Q: What is the target, and where is the site?

A: It is a DUF4625 domain-containing protein from an unclassified Bacteroides, possibly just one domain of it. The site is mostly strands and loops.

Q: The target sequence is: MKRLYLLTAAALILLTGCQFETSTSRGISIEKSELARIDEDNQIVPAEDKTFKRGEDVHYILYNVGKFKEGEDGLHWLEMDLEVTDQDDNIILDAKEMLGENGHIKLEGGYAATPYGTFETTEDLEPGKYRIKLTIYDKVGNGRATVSSTIVIE

The starting binder, a nanobody, is: QVQLQESGGGLVQAGGSLRLSCAASGSTKNIQIMGWYRQAPGKLRELVAAISFFLYPYYADSVKGRFTISRDNAKNTVYLQMNSLKAEDTAVYYCNANENQFITDDGYWGQGTQVTVSS

Backbone model:
């Protein structure tokens, strides 16, 4: 019995050694998400390697988020938070209520096409691993969805 | 402020094609959504297509498969390729640019360009 538990624990440790992205949702859902950069020609490039240079903006994009509940005024109420932490869980960025009144809007069919957050890095940011977490809220229906990824800043 | 200049409208036979362009100038750094609306006489203005800074498009059901929106972020220009045009597509087409990351009808508007589809 104990020997089986040890094998299970070791296998889980080995399998989880590359965890990169998590997603949770309640009441609303996200079709997909991605990290992206803007290249020297001002083009959007998916960052599949999740690696960015200091001074680059890190964009975390959600696709087709919903369904948001319509309020009595016929509008939807969205909000977004972006958090970045370092390897020691120190908060590097804590952007709350990014939408404010701009999140009180009419959405086509109750879905938001590409809500996103941006982590603007500077040249003096310490190179290393960071966790970027983007949360979107349905303030009418109390739904929310969160995505989180580990990124590398060089 | 942002100024929008549409071009490419005109008269075309049903089944034909037109390509609309809209160039944004001025304080364009924060433009998130660009898109096209249209208004026929006696009708409400309606969304045709929109595209985010991340090049994710949206299309109204009436134009899906016939119209293609695209965007050149370096030029702050949005394009609408309109194929298989129908008489029902006759309208003034308005470019819209919004600093909100959502498709809304506030923001900046162009003067409009007429598209007329004859049978």
């Amino acid at each position: 019995m104990k020997r089986l538990y040890l094998l299970t624990a070791a296998a889980l440790i080995l399998l989880t050694g590359c965890q990169f992205e998590t997603s949770t949702s309640r009441g609303i859902s996200i079709e997909k998400s991605e990290l992206a950069r803007i290249d020297e020609d001002n083009q959007i490039v998916p960052a599949e390697d999740k690696t960015f240079k200091r001074g680059e903006d890190v964009h975390y994009i959600l696709y087709n988020v919903g369904k948001f509940k319509e309020g009595e005024d016929g509008l939807h109420w969205l909000e977004m938070d972006l958090e970045v932490t370092d390897q020691d869980d120190n908060i590097i960025l804590d952007a709350k209520e990014m939408l404010g009144e701009n999140g009180h809007i009419k959405l086509e069919g109750g879905y938001a096409a590409t809500p996103y957050g941006t982590f603007e890095t500077t040249e003096d940011l310490e190179p290393g691993k960071y966790r970027i977490k983007l949360t979107i809220y349905d303030k009418v229906g109390n739904g929310r969805a969160t995505v989180s990824s580990t990124i590398v800043i060089e | 402020q942002v100024q929008l200049q549409e071009s490419g409208g005109g008269l075309v036979q049903a089944g034909g094609s037109l390509r609309l362009s809209c160039a944004a100038s001025g304080s364009t750094k924060n433009i998130q959504i660009m898109g096209w609306y249209r208004q026929a006489p006696g009708k409400l203005r309606e969304l045709v297509a929109a595209i985010s800074f991340f090049l994710y498009p949206y299309y109204a059901d009436s134009v899906k498969g016939r119209f293609t929106i695209s965007r050149d972020n370096a030029k702050n220009t949005v394009y609408l390729q309109m194929n298989s045009l129908k008489a029902e597509d006759t309208a003034v087409y308005y470019c819209n640019a919004n600093e909100n990351q959502f498709i809304t009808d506030d923001g900046y508007w162009g003067q409009g360009t007429q598209v007329t589809v004859s049978s």

How should I read the answers?

A: Every structure and effect on binding here is a computed best guess, not a measurement. Numbering is sequential along each chain, with no antibody scheme. Each trial mutates the binder and is compared with the running best, initially the starting design, which has no reliable predicted placement on the target.

Q: The first trial is F54Y in CDR2, where F54 has no assignable contacts. Say what it does to the interaction.

A: Nothing notable is predicted. The placement stays uncertain, so the added hydroxyl has no identifiable partner.

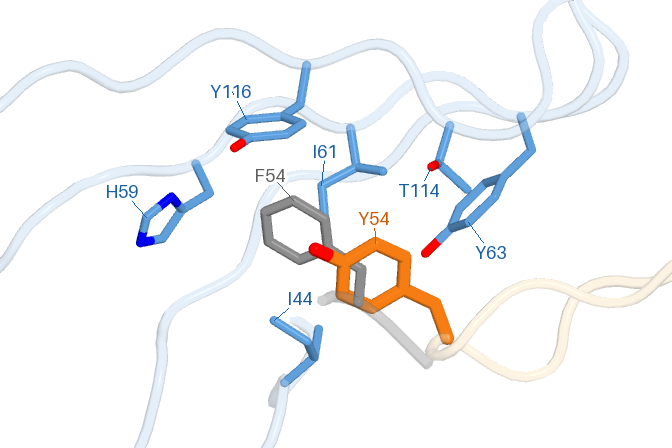
F54Y near target I44, I61, T114 and Y116, with the old side chain gray, the new one orange and target residues blue. These views use one predicted model apiece and draw its polar contacts as dashes; the text goes by what most predictions agree on, which may be fewer bonds.

Q: Its neighbor F53 also lacks known partners. What does F53Y do to affinity?

A: It lowers predicted affinity. Neither version is placed reliably, so contacts cannot explain why.

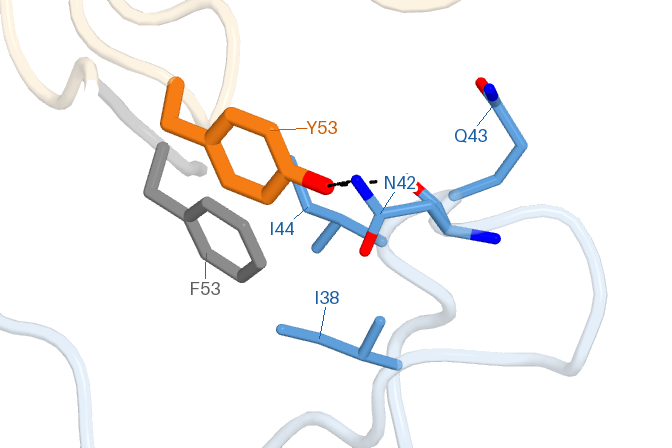
F53Y near target I38, N42 and I44.

Q: Q101, in CDR3, has no established contacts. Does Q101F favor binding or disfavor it?

A: Neither, the prediction suggests. Trading an amide for an aromatic ring leaves the pose unresolved.

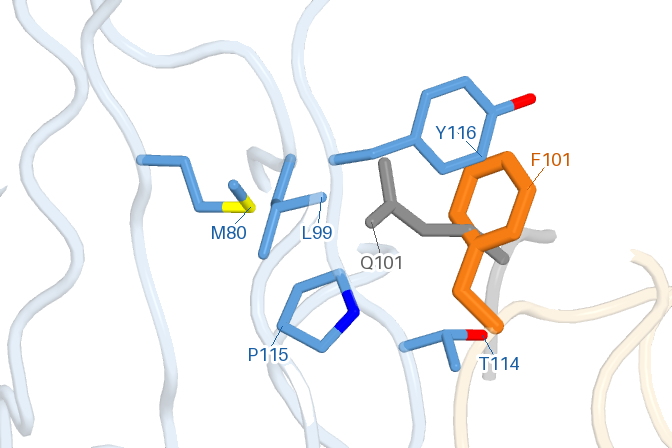
Q101F near target L99, P115 and Y116.

Q: Y58, in CDR2, has no defined partner either. Is Y58N harmful or helpful?

A: Apparently neither, as modelled. With a small amide replacing the ring, the binder still finds no clear position.

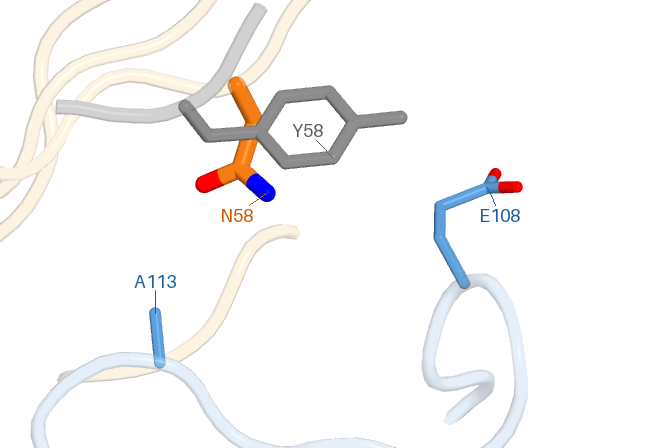
Y58N near target E108 and A113.

Q: Does Y58F, which removes only that tyrosine's hydroxyl, improve binding, or is it a liability?

A: It is predicted to be neutral, and the docking remains ambiguous.

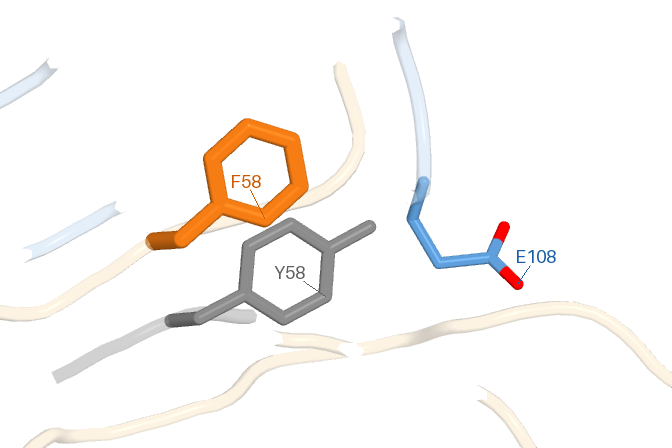
Y58F near target E108.

Q: Q32, in CDR1, has no dependable contact. Comment on whether Q32A favors or disfavors binding.

A: It is expected to do neither. Trimming the side chain to a methyl does not settle the binder.

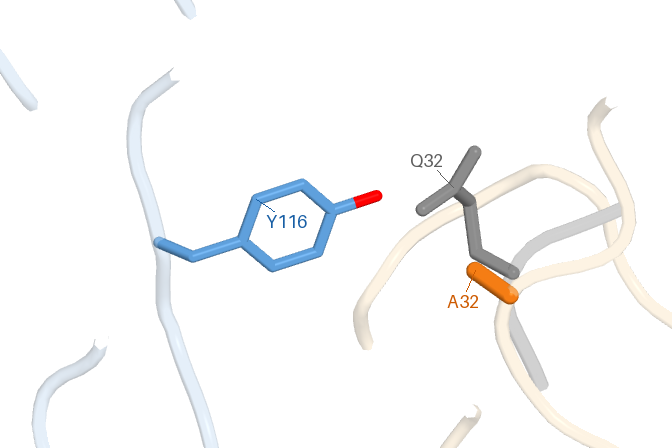
Q32A near target Y116.

Q: Back at Y58, still without a known partner, say what Y58M does to the interaction.

A: The predicted interaction is about the same. A flexible, nonpolar side chain yields no trustworthy pose either.

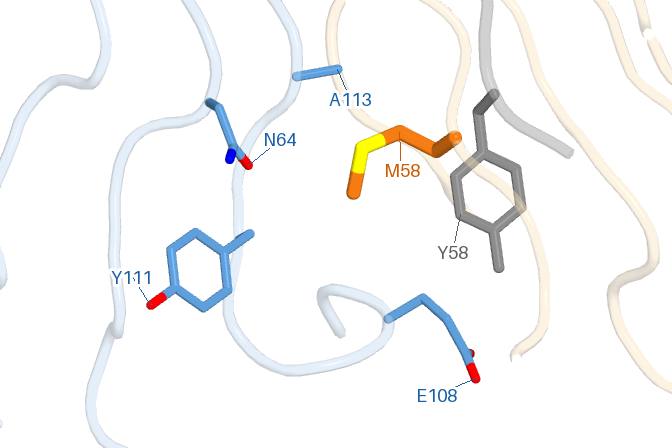
Y58M near target N64, E108 and A113.

Q: What does F53L do to affinity, with F53's contacts still unknown?

A: Nothing meaningful is predicted. Leucine keeps the position hydrophobic, but without a credible placement this says little about fit. The starting design remains the running best.

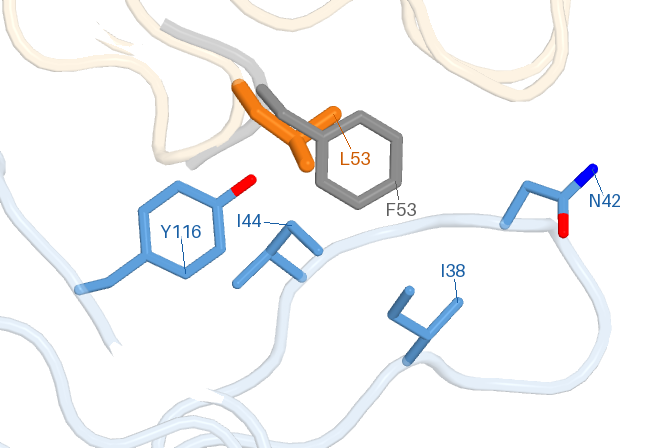
F53L near target I38, I44 and Y116.

Q: Q32N shortens the glutamine, still without defined contacts, by one carbon. Does it favor binding or disfavor it?

A: It favors predicted binding and becomes the running best. The binder now has a credible pose, with N32 grazing target Y116. Since alanine made no difference, a short amide may matter more than smallness alone, though so light a touch hardly explains the gain.

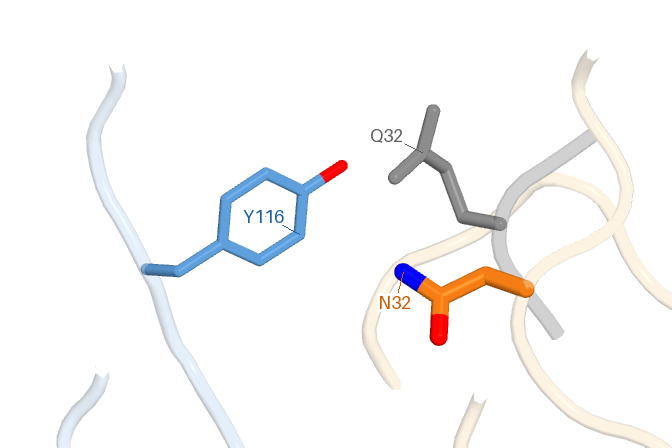
Q32N near target Y116.

Q: In this running best, F54 rests against target I44, I61, T114 and Y116. Is F54M harmful or helpful?

A: Very harmful, by the prediction: the binder loses its defined placement. A broad, rigid ring probably fills this largely hydrophobic strand surface in a way flexible methionine cannot.

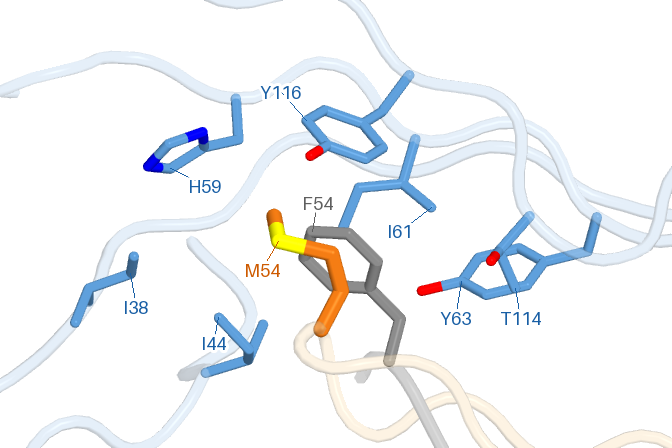
F54M near target I44, I61, T114 and Y116.

Q: S52, in CDR2, hydrogen-bonds to target T114 and lies against it. Does S52T improve binding, or is it a liability?

A: It improves predicted binding and joins Q32N in the running best. T52 keeps both interactions, and binder framework residue A74 now meets target D41. The extra methyl may steady the loop while preserving the hydroxyl's bond.

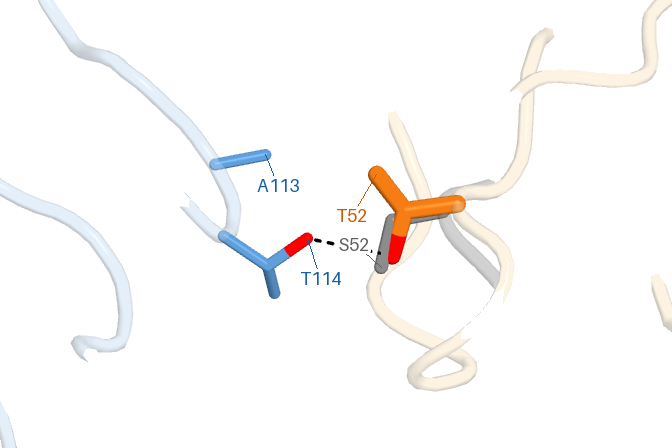
S52T near target A113 and T114.

Q: L55, also in CDR2, makes no consistent target contact. Comment on whether L55K favors or disfavors binding.

A: It disfavors binding in the prediction. K55 only brushes target Q43, and a hydrogen bond that binder N32 makes to target Y116 in the running best disappears. The charged side chain may shift the loop or the pose, so even a residue without steady contacts can matter.

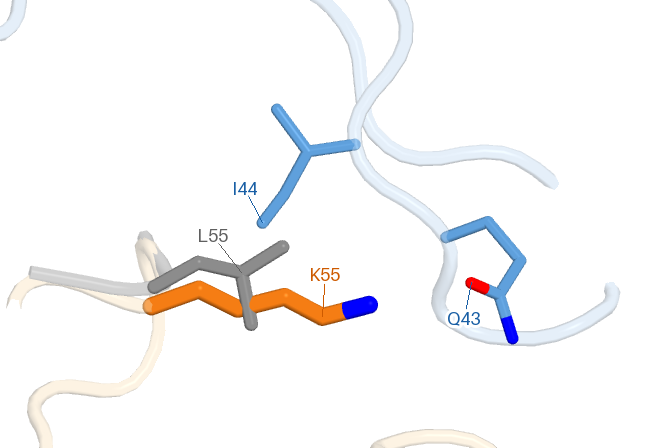
L55K near target Q43 and I44.

Q: Y56, in CDR2, hydrogen-bonds to target N64 and sits against N64, A113 and T114. Say what Y56F does to the interaction.

A: It greatly loosens the modelled interaction. F56 still meets A113 and T114 but loses N64, and binder framework residue N73 no longer leans on target N42. Only the hydroxyl is removed, so its bond to N64 likely helps anchor the binder.

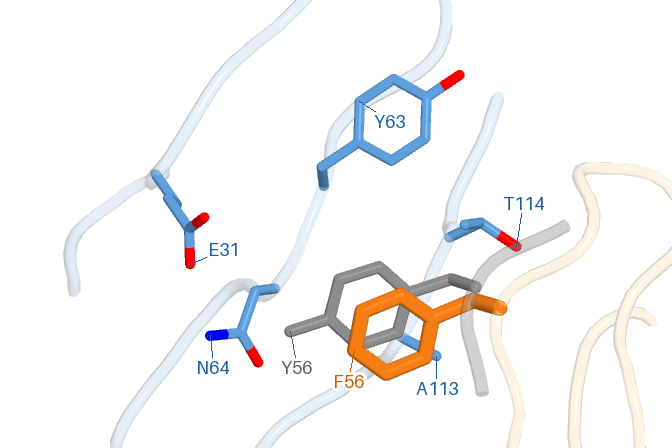
Y56F near target N64, A113 and T114.

Q: Y58 now lies against target E108. What does Y58H do to affinity?

A: Predicted affinity holds steady, so tyrosine stays. H58 also lies against E108, suggesting that either polar ring can cover this loop residue.

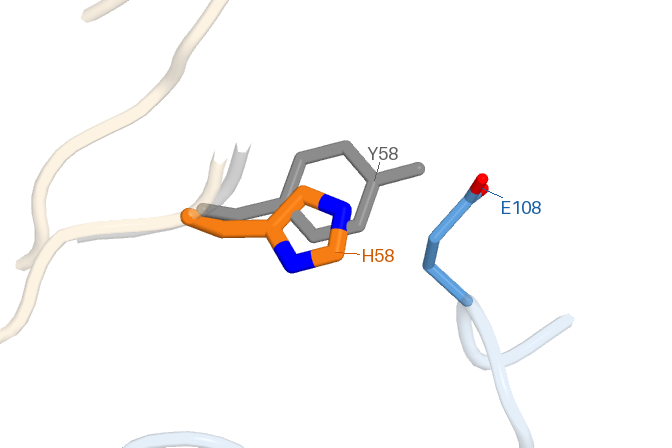
Y58H near target E108.

Q: Q101 now touches target Y116 and hydrogen-bonds to its backbone. Does Q101M favor binding or disfavor it?

A: It favors computed binding and is carried forward with Q32N and S52T. M101 gives up the hydrogen bond but nestles against target L99, P115 and Y116. Wider nonpolar contact seems to outweigh the lost bond. Phenylalanine brought no gain here, perhaps because of its shape or because that binder had no settled pose.

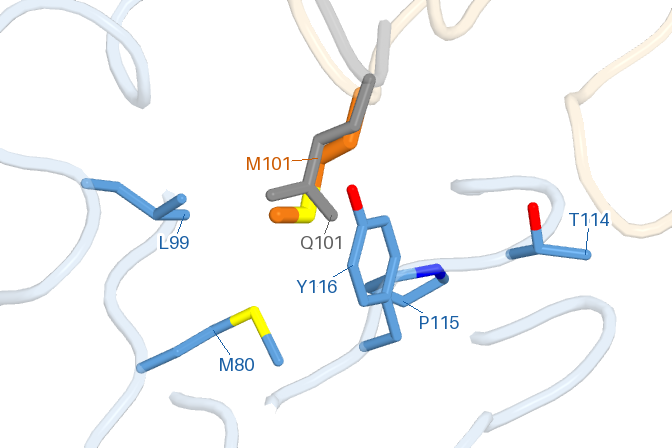
Q101M near target L99, P115 and Y116.

Q: F53 sits against target I38 and I44 in the running best. Is F53Y harmful or helpful in this setting?

A: It is predicted to be very harmful. Y53 keeps both isoleucines and adds a hydrogen bond to target N42. However, binder Y56 and Y58 lose their hydrogen bonds to target N64 and E108 respectively, and binder N73 loses its packing against N42. Accommodating the hydroxyl may displace the binder, costing more than the new bond returns.

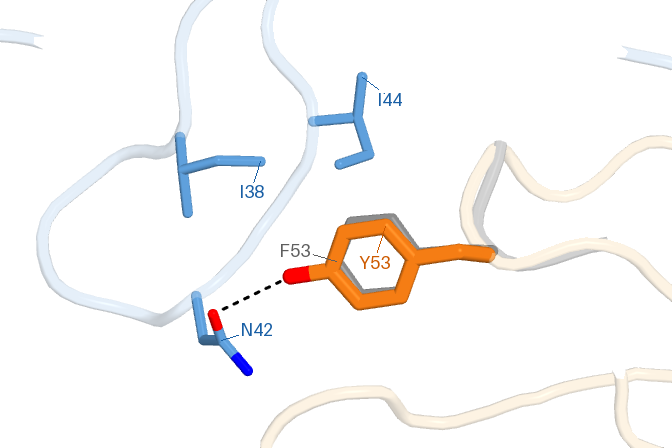
F53Y near target I38, N42 and I44.

Q: F54 still contacts target I44, I61, T114 and Y116. Does F54M improve binding in this running best, or is it a liability?

A: It is a severe predicted liability, and the pose again becomes uncertain. The gains at positions 52 and 101 apparently cannot compensate for losing the ring.

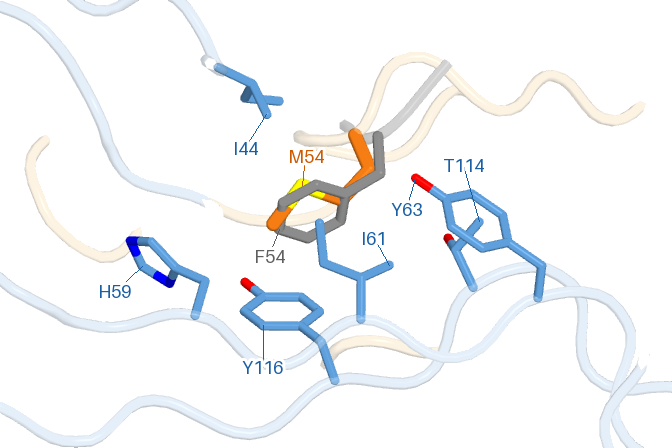
F54M near target I44, I61, T114 and Y116.

Q: Which design is best overall?

A: The one carrying Q32N, S52T and Q101M. Its predicted binding is far better than the start's, though confidence in the interface is only moderate. Its sequence is: QVQLQESGGGLVQAGGSLRLSCAASGSTKNINIMGWYRQAPGKLRELVAAITFFLYPYYADSVKGRFTISRDNAKNTVYLQMNSLKAEDTAVYYCNANENMFITDDGYWGQGTQVTVSS

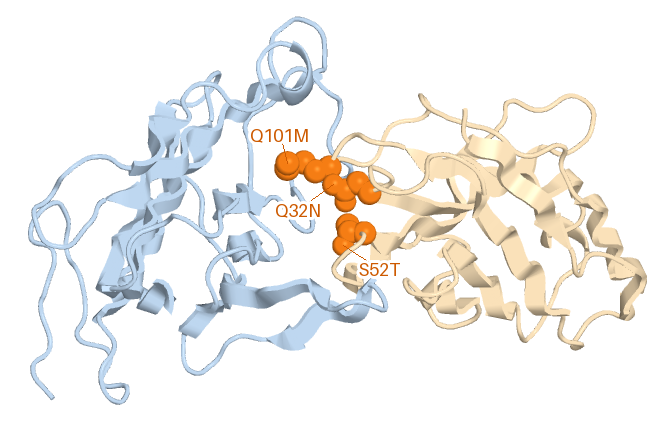
The whole final complex, with the target pale blue, the binder pale orange and side chains that differ from the start as orange spheres.

Q: What does this target want from a binder?

A: The predictions favor a hydrophobic core supported by well-placed hydrogen bonds. In CDR2, they favor F53 against target I38 and I44, and an aromatic ring at 54 against target I44, I61, T114 and Y116. Beside these, they favor threonine at 52 bonding to target T114 and tyrosine at 56 bonding to target N64. Position 58 accepts tyrosine or histidine against target E108.

In CDR1, they favor the short amide of N32, bonding to target Y116. In CDR3, they favor flexible, nonpolar M101 against target L99, P115 and Y116. Binder F102 contacts target L78, L99, I105, L107 and A112, while framework N73 and A74 meet target N42 and D41, but no trial tests these positions.

The predictions argue against adding a hydroxyl at 53, removing the one at 56, and placing methionine at 54 or lysine at 55. Neutral results from before the binder has a credible pose, such as F54Y and F53L, are weak evidence that the finished interface would tolerate them.